# A nanobody against the Klausavirus minor tail protein

A tryptophan in a loop is the most distinctive residue at this site on the Klausavirus minor tail protein. Near it lie short stretches of strand with a mix of polar and hydrophobic side chains, and another loop carrying aspartates. Every structure and change in binding described here was computed, not measured.

Target sequence, possibly one domain of the protein: MKAKREPRTFDFRETYWGHNFSVHGVPTKKNPGKWKRGKFTGWTISTPRPQPGDRMIWQTKLGHIVAKITHVDPYRDPQDMAKVKGRILERVRE

Starting nanobody (VHH): DVQLQASGGGSVQAGGSLRLSCVASQNTYLWYFAGWYRQVPGSQRERVALILNDRPFFAGSVEGRFTISRDNAKNSIYLQMNNLKPEDSAVYYCRALGEDLYWGQGTQVTVSS

Predicted starting complex, target first:
Amino acid sequence: MKAKREPRTFDFRETYWGHNFSVHGVPTKKNPGKWKRGKFTGWTISTPRPQPGDRMIWQTKLGHIVAKITHVDPYRDPQDMAKVKGRILERVRE
Amino acid sequence: DVQLQASGGGSVQAGGSLRLSCVASQNTYLWYFAGWYRQVPGSQRERVALILNDRPFFAGSVEGRFTISRDNAKNSIYLQMNNLKPEDSAVYYCRALGEDLYWGQGTQVTVSS
């Protein structure tokens, strides 16, 4: 275990050039269009790129989501983009 | 694997317009991210335009001059480039999310003063 790296939080509630994302639910096998509970897959554009254990925040219609990134598959080119998977930690109403 | 092939490049005078096309080798309708990149010899490839969840984003150097669109029925994205400048000269490439993609040959854009 690496000593004491604090998780970084990537706040995507405002997106702009070089700071962007897309997330999608993971469909269940039984019900197309339904999502596996609390899981997501997606992509990030950021500098630095996220690492496993880092968090993401993104805007929803009713508030925002805080999520943990569990898997990161970085692109070699472009160097600021990565595929991500993770779990929702909190759904915050605003 | 999905491959994207860019086309529509050419030579124009500064202030001119070009429209680039990019065709996917197979249906990409499940993909929510596509974009255009460019590379000048000796430099890293840079991102110039994206469609992400049907919302476009642009590098500051091209904002207001370029537009991007997607036609899922034709497995295509397009880059409309207006008011071209010599600094826009490059090989242009396209990419879509969903798989690791080979960049391919790209299409050359040359803008003369």
């Amino acid at each position: 275990m690496k000593a004491k790296r604090e998780p970084r939080t990537f706040d995507f509630r405002e997106t702009y050039w070089g700071h962007n994302f897309s997330v999608h639910g993971v469909p269940t096998k039984k019900n197309p269009g339904k999502w596996k509970r609390g899981k997501f897959t997606g992509w990030t554009i950021s500098t630095p790129r996220p690492q496993p254990g880092d968090r993401m925040i993104w805007q929803t219609k009713l508030g925002h989501i805080v999520a943990k990134i569990t898997h990161v598959d970085p692109y070699r080119d472009p160097q600021d983009m990565a595929k991500v998977k993770g779990r929702i930690l909190e759904r915050v109403r605003e | 694997d999905v491959q994207l092939q860019a086309s529509g490049g050419g030579s124009v005078q500064a202030g001119g317009s070009l429209r680039l096309s990019c065709v996917a080798s197979q249906n990409t309708y499940l993909w929510y991210f596509a974009g255009w990149y460019r590379q000048v010899p000796g430099s890293q490839r840079e991102r110039v335009a994206l469609i992400l969840n049907d919302r476009p984003f642009f590098a500051g150097s091209v904002e207001g001059r370029f537009t991007i669109s997607r036609d899922n029925a034709k497995n295509s994205i397009y880059l409309q480039m207006n008011n071209l400048k010599p600094e826009d000269s490059a090989v242009y490439y396209c990419r879509a999310l969903g798989e690791d993609l080979y960049w391919g040959q790209g299409t050359q854009v040359t803008v003369s003063s």

Numbering runs sequentially along each chain and follows no antibody scheme. In the starting model, the binder's R47, L50, F57 and A59 surrounded that tryptophan, W17. Framework residues R45 and R47 formed salt bridges with target D77 and D80, while CDR3 lay against target W43, Y75 and M81. Each trial altered the best design so far and was compared with it.

## CDR2 around W17, and the CDR3 side

Binding-wise, the F58K variant of the first trial was predicted to be impaired. The CDR2 phenylalanine had only grazed target W17, and with lysine the complex could not be modelled reliably. The added charge may have been unwelcome, but so slight a contact does not explain the loss.

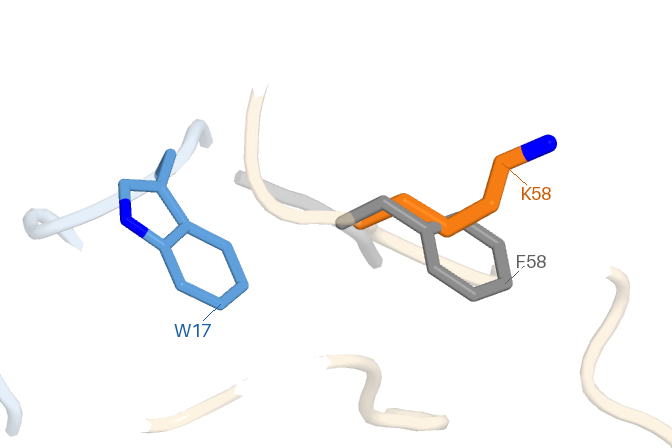
F58K near target W17, with the old side chain in gray, the new one in orange and target residues in blue. Here and below, any dashes link polar atoms that lie close in one sampled model; the description keeps to bonds found in a majority of the models.

Predicted affinity increased with L50F, also in CDR2. Leucine had rested on target W17, whereas phenylalanine reached I45 as well, plausibly covering more hydrophobic surface in this setting. Binder N53 also gained a hydrogen bond to the backbone of target F21. This became the best design so far.

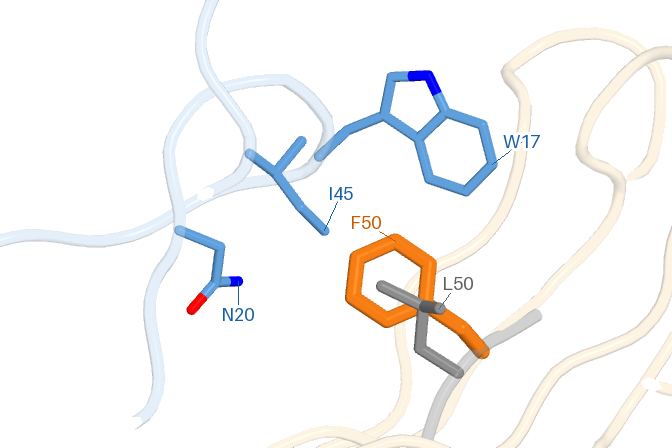
L50F with target W17, N20 and I45.

Grafting N53G and L97K onto that design greatly loosened its predicted grip. N53 in CDR2 had bonded to the target's F21 backbone, and L97 in CDR3 had leaned on target M81. The variant gave no dependable pose. Either losing the amide or putting a charge against methionine could have been responsible.

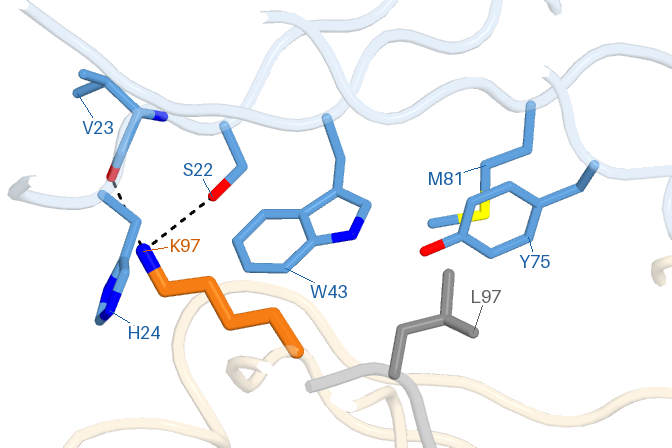
L97K among target residues including W43, Y75 and M81.

Swapping in F58Y left an about equally good binder in the prediction. Tyrosine brushed target W17 just as phenylalanine had, and its hydroxyl found no target partner. The best design so far kept F58.

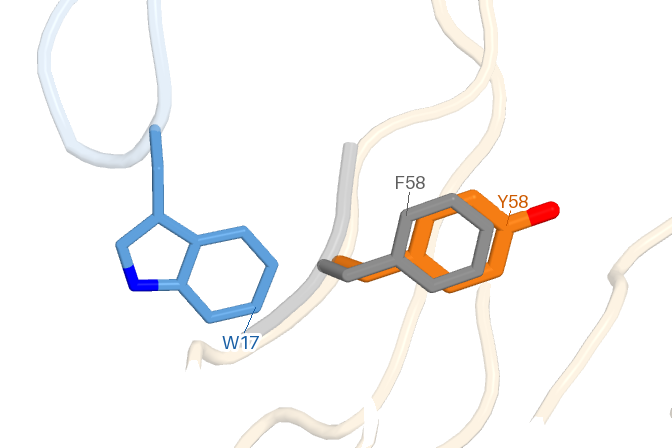
F58Y beside target W17.

For E99S with D100E in CDR3, the computed verdict was unfavorable. E99 had been in marginal contact with target K83, and D100 had no consistent partner. Both new residues merely skimmed target Y75. Removing an acid near the lysine may have hurt, although the substitutions were not separated.

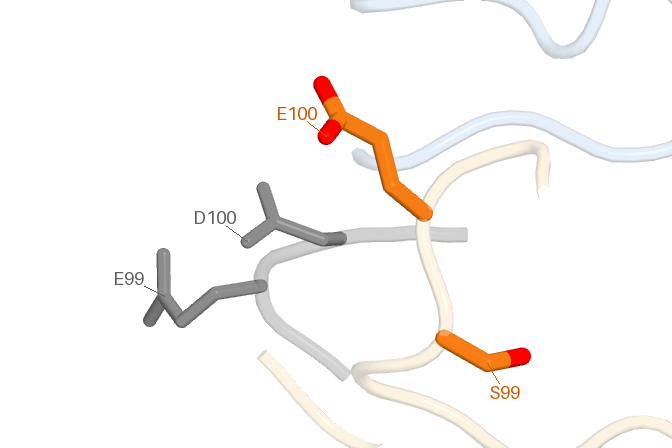
E99S and D100E, with the old binder laid onto the new pose and no target residue close enough to draw.

With F58Y and A59F together, predicted binding went down. F59 lay against target W17 as alanine had, Y58 drifted off it, and the pose shifted. Despite new contacts elsewhere, the salt bridges to target D77 and D80 disappeared, as did the contact of binder F50 with target I45. Since F58Y alone had been neutral, the bulk at 59 was the likely cause.

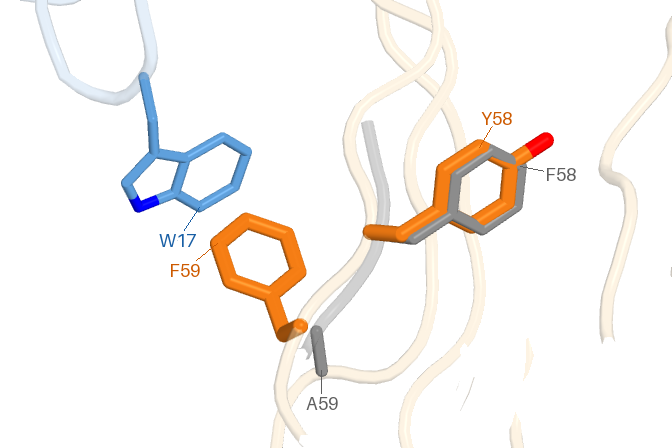
A59F and F58Y near target W17, with the old binder laid onto the new pose.

The F50S variant was predicted to be severely impaired. The ring had spanned target W17 and I45, and with serine no credible pose emerged. A small polar side chain presumably left that hydrophobic patch uncovered.

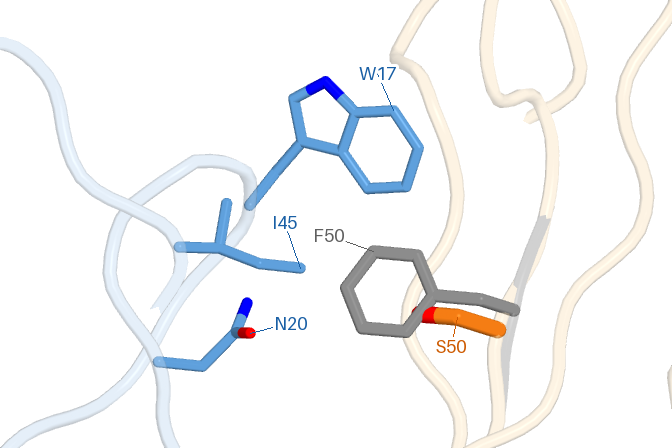
F50S with target W17, N20 and I45.

## The N20–S22 strand and its neighbors

Computed affinity increased sharply following L52N and E99D. In CDR2, L52 had lain across target N20, F21 and S22. Asparagine instead hydrogen-bonded to N20 and the F21 backbone, while binder N53 gave up its own bond to that backbone. In CDR3, the shorter D99 turned a glancing contact with target K83 into a salt bridge. Binder F33 also moved from target M81 onto S22 and W43.

Both substitutions supplied plausible polar partners, so the credit could not be divided. Both were carried forward with F50.

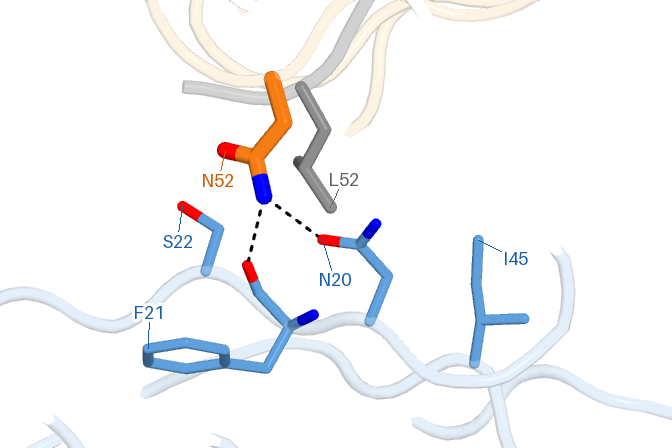
L52N with target N20, F21, S22 and I45.

Adding R55L in CDR2 left the predicted grip essentially unchanged. Arginine had hydrogen-bonded to target T15, and leucine made no lasting contact. That bond apparently contributed little, as is common where water competes. The substitution was not kept.

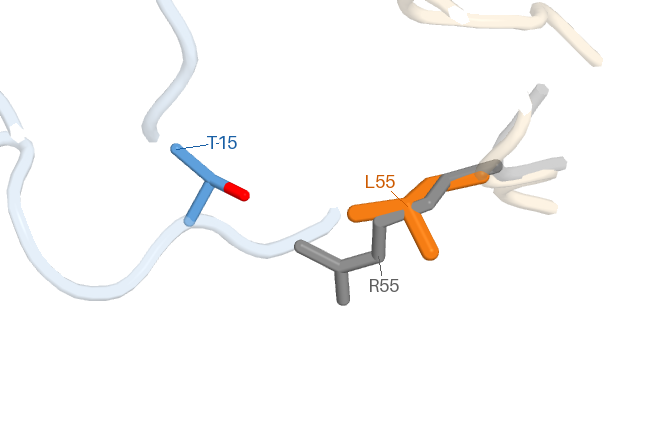
R55L near target T15.

Swapping in N52D gave a much weaker predicted binder. Aspartate kept the hydrogen bond to target N20 but lost the one to the F21 backbone, and binder F57 came off N20. Aspartate has nearly the shape of asparagine, but its side chain is charged and cannot donate a hydrogen bond. This suggested that the site needed the neutral amide.

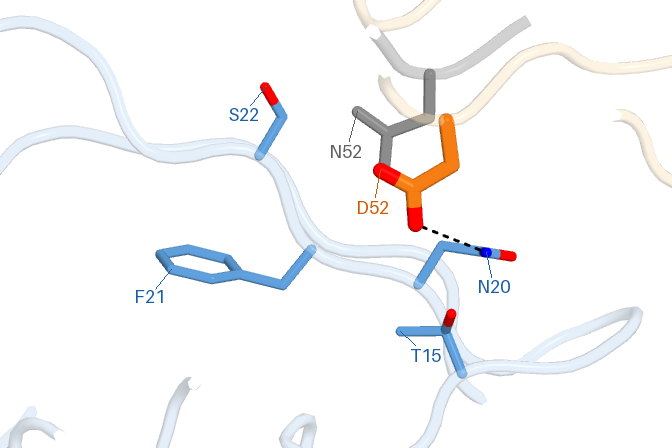
N52D with target T15, N20, F21 and S22.

For F58Q with L101P, the modelled verdict was neutral. Glutamine skimmed target W17 as the ring had, while proline in CDR3 gave up leucine's contact with target Y75. Neither original side chain seemed essential, though the best design so far retained both.

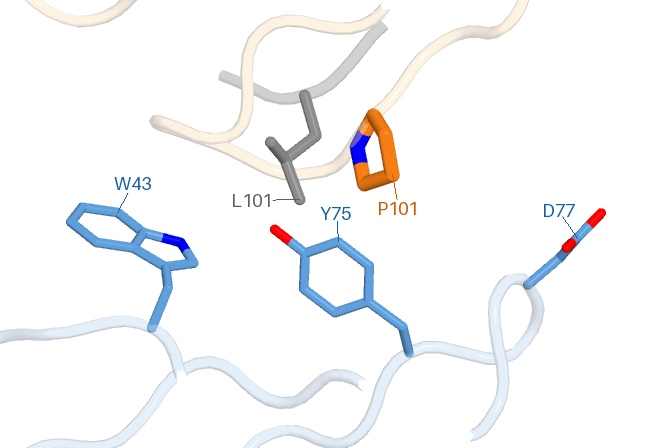
L101P near target W43, Y75 and D77.

With N52F, predicted binding went down steeply. The ring touched target N20, F21, S22, W43 and I45, but could not replace asparagine's hydrogen bonds. Binder F33 lost S22 and W43, perhaps crowded out. Wider contact evidently did not make up for the polar pairing, even with binder N53 bonding to the F21 backbone again.

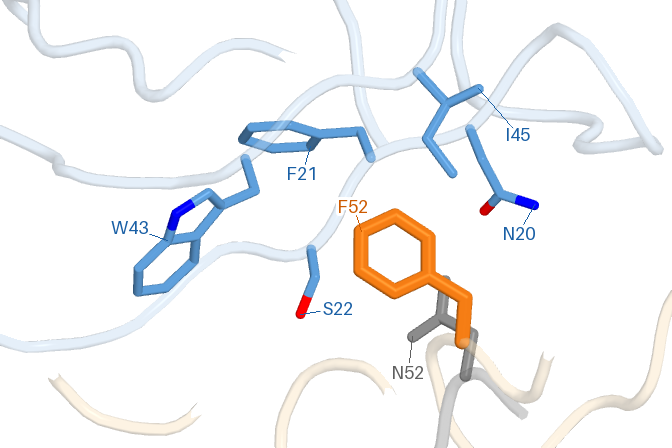
N52F with target N20, F21, S22, W43 and I45.

The F57Y variant in CDR2 was essentially unchanged in predicted binding. Tyrosine kept the ring's contacts with target Y16, W17 and N20 and added hydrogen bonds to T15 and N20, while binder R55 lost its bond to T15. The new bonds may only have offset that loss and the cost of shedding water. F57 stayed.

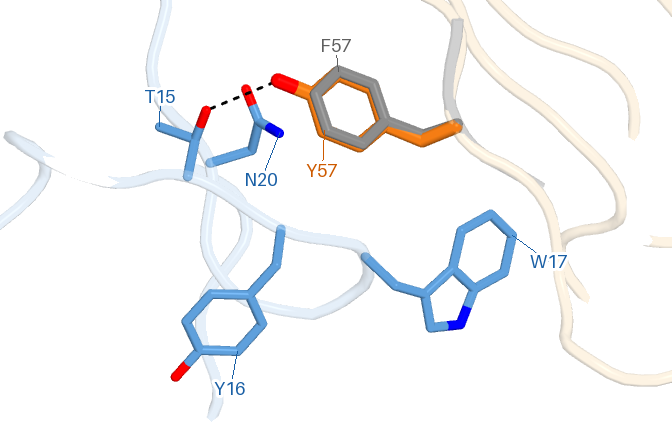
F57Y with target T15, Y16, W17 and N20.

Predicted affinity was maintained following R55K. Lysine only grazed target T15, where arginine had made a hydrogen bond. As with leucine, this pointed to a tolerant position, and R55 stayed.

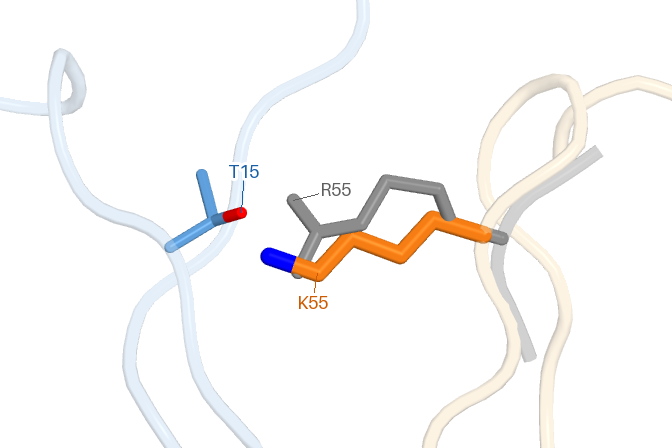
R55K near target T15.

Grafting on N52I and L101P loosened the modelled grip. Isoleucine covered target N20, F21 and S22 without asparagine's hydrogen bonds, and binder F33 again lost S22 and W43. Proline this time kept the contact with target Y75. Because L101P had been tolerated alongside F58Q, suspicion fell mainly on position 52.

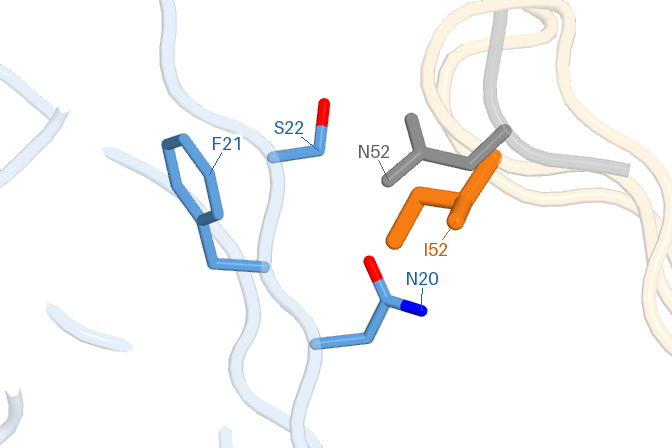
N52I with target N20, F21 and S22.

## The hydrophobic center and CDR1

Swapping in F33L and F57Q left a weaker binder in the prediction. In CDR1, L33 touched the same target residues as phenylalanine had: S22, W43 and I45. Q57 stayed against target Y16 and W17, hydrogen-bonding to the W17 backbone and to N20. Losing broad aromatic surfaces may have outweighed those bonds, but neither substitution was tested alone.

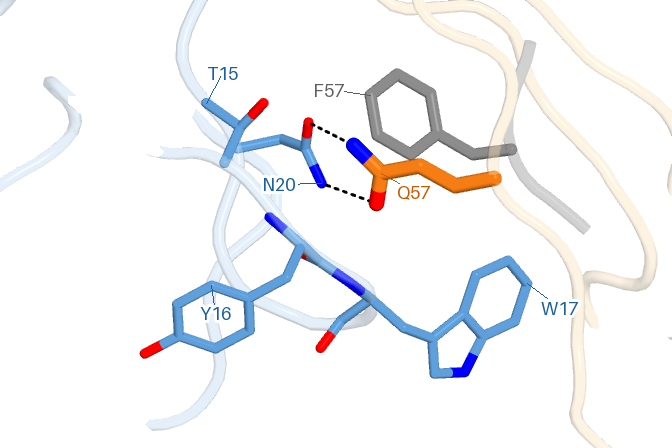
F57Q with target T15, Y16, W17 and N20.

For F50L, the computed verdict was favorable. Leucine kept the contacts with target N20 and I45 but left W17. Binder F33 spread onto target N20, F21 and M81, while binder R95 and W103 lost contacts with D77, and L97 with M81.

This restored the starting residue and became the best design so far. Phenylalanine had been preferred alongside L52 and E99. With N52 and D99 present, the smaller leucine may have let F33 settle more fully, so the best size at 50 apparently depended on its surroundings.

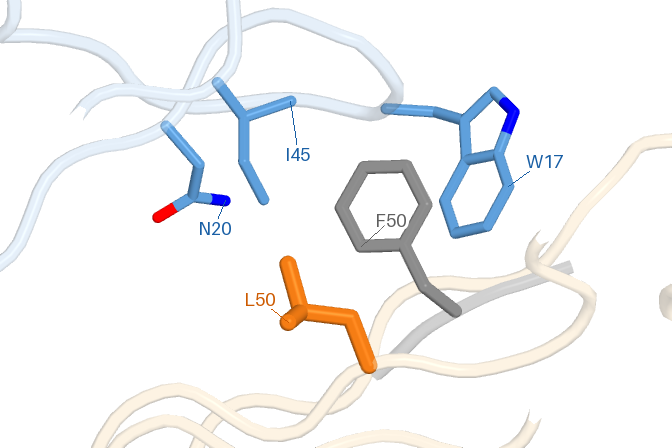
F50L with target W17, N20 and I45.

With L50Q and F57W, predicted binding went down heavily. Q50 still touched target N20 and I45, and W57 still covered T15, Y16, W17 and N20. Elsewhere, binder R55 and D99 lost hydrogen bonds to target T15 and K83, while other CDR3 contacts rearranged. A polar amide against I45 or an oversized ring could have been costly, but the contacts did not settle which.

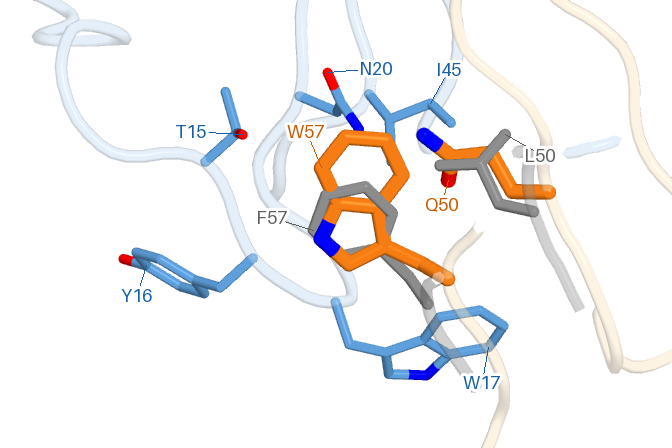
F57W and L50Q with target T15, Y16, W17, N20 and I45.

The variant carrying Y29F and D99V was predicted to be impaired. Y29 in CDR1 had rested on target T28, and D99 had by then been hydrogen-bonding to target K83 through its backbone. Neither replacement held a stable contact, and binder F33 and L97 lost target F21 and W43, respectively. Either lost polar group could have helped position its loop.

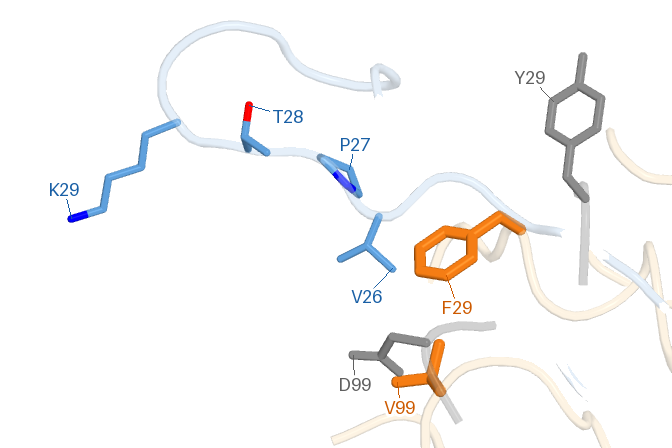
Y29F and D99V near target V26, P27, T28 and K29.

## The interface as a whole

The best design overall came from the F50L trial and differed from the start only by L52N and E99D. Its interface was modelled with confidence, and its predicted binding was far better than that of the starting nanobody.

Final sequence: DVQLQASGGGSVQAGGSLRLSCVASQNTYLWYFAGWYRQVPGSQRERVALINNDRPFFAGSVEGRFTISRDNAKNSIYLQMNNLKPEDSAVYYCRALGDDLYWGQGTQVTVSS

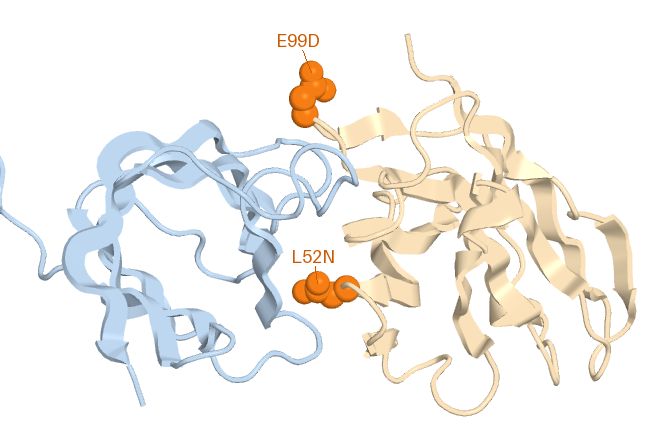
The final complex, with the target in pale blue, the binder in pale orange and the side chains that differ from the start as orange spheres.

The predictions favored a neutral amide at binder position 52, paired with target N20 and the F21 backbone. Beside it they favored a hydrophobic residue at 50 against target I45, with leucine preferred once N52 and D99 were present. Aromatic F33 covered the target strands, while phenylalanine or tyrosine at 57 and a small A59 suited the W17 loop, although the rings were only ever removed in paired substitutions.

Around that center, the favored design kept binder R45 and R47 against target D77 and D80, L97 against W43, and D99 near K83. The arginines were never substituted, and 97 and 99 changed only in pairs, so their individual worth remained uncertain. Position 55 was tolerant, as was 58 apart from lysine.

The predictions argued against aspartate or a hydrophobic side chain at 52 and a small polar residue at 50, and probably against bulk at 59. Extra contacts alone were a poor guide to what this target favored.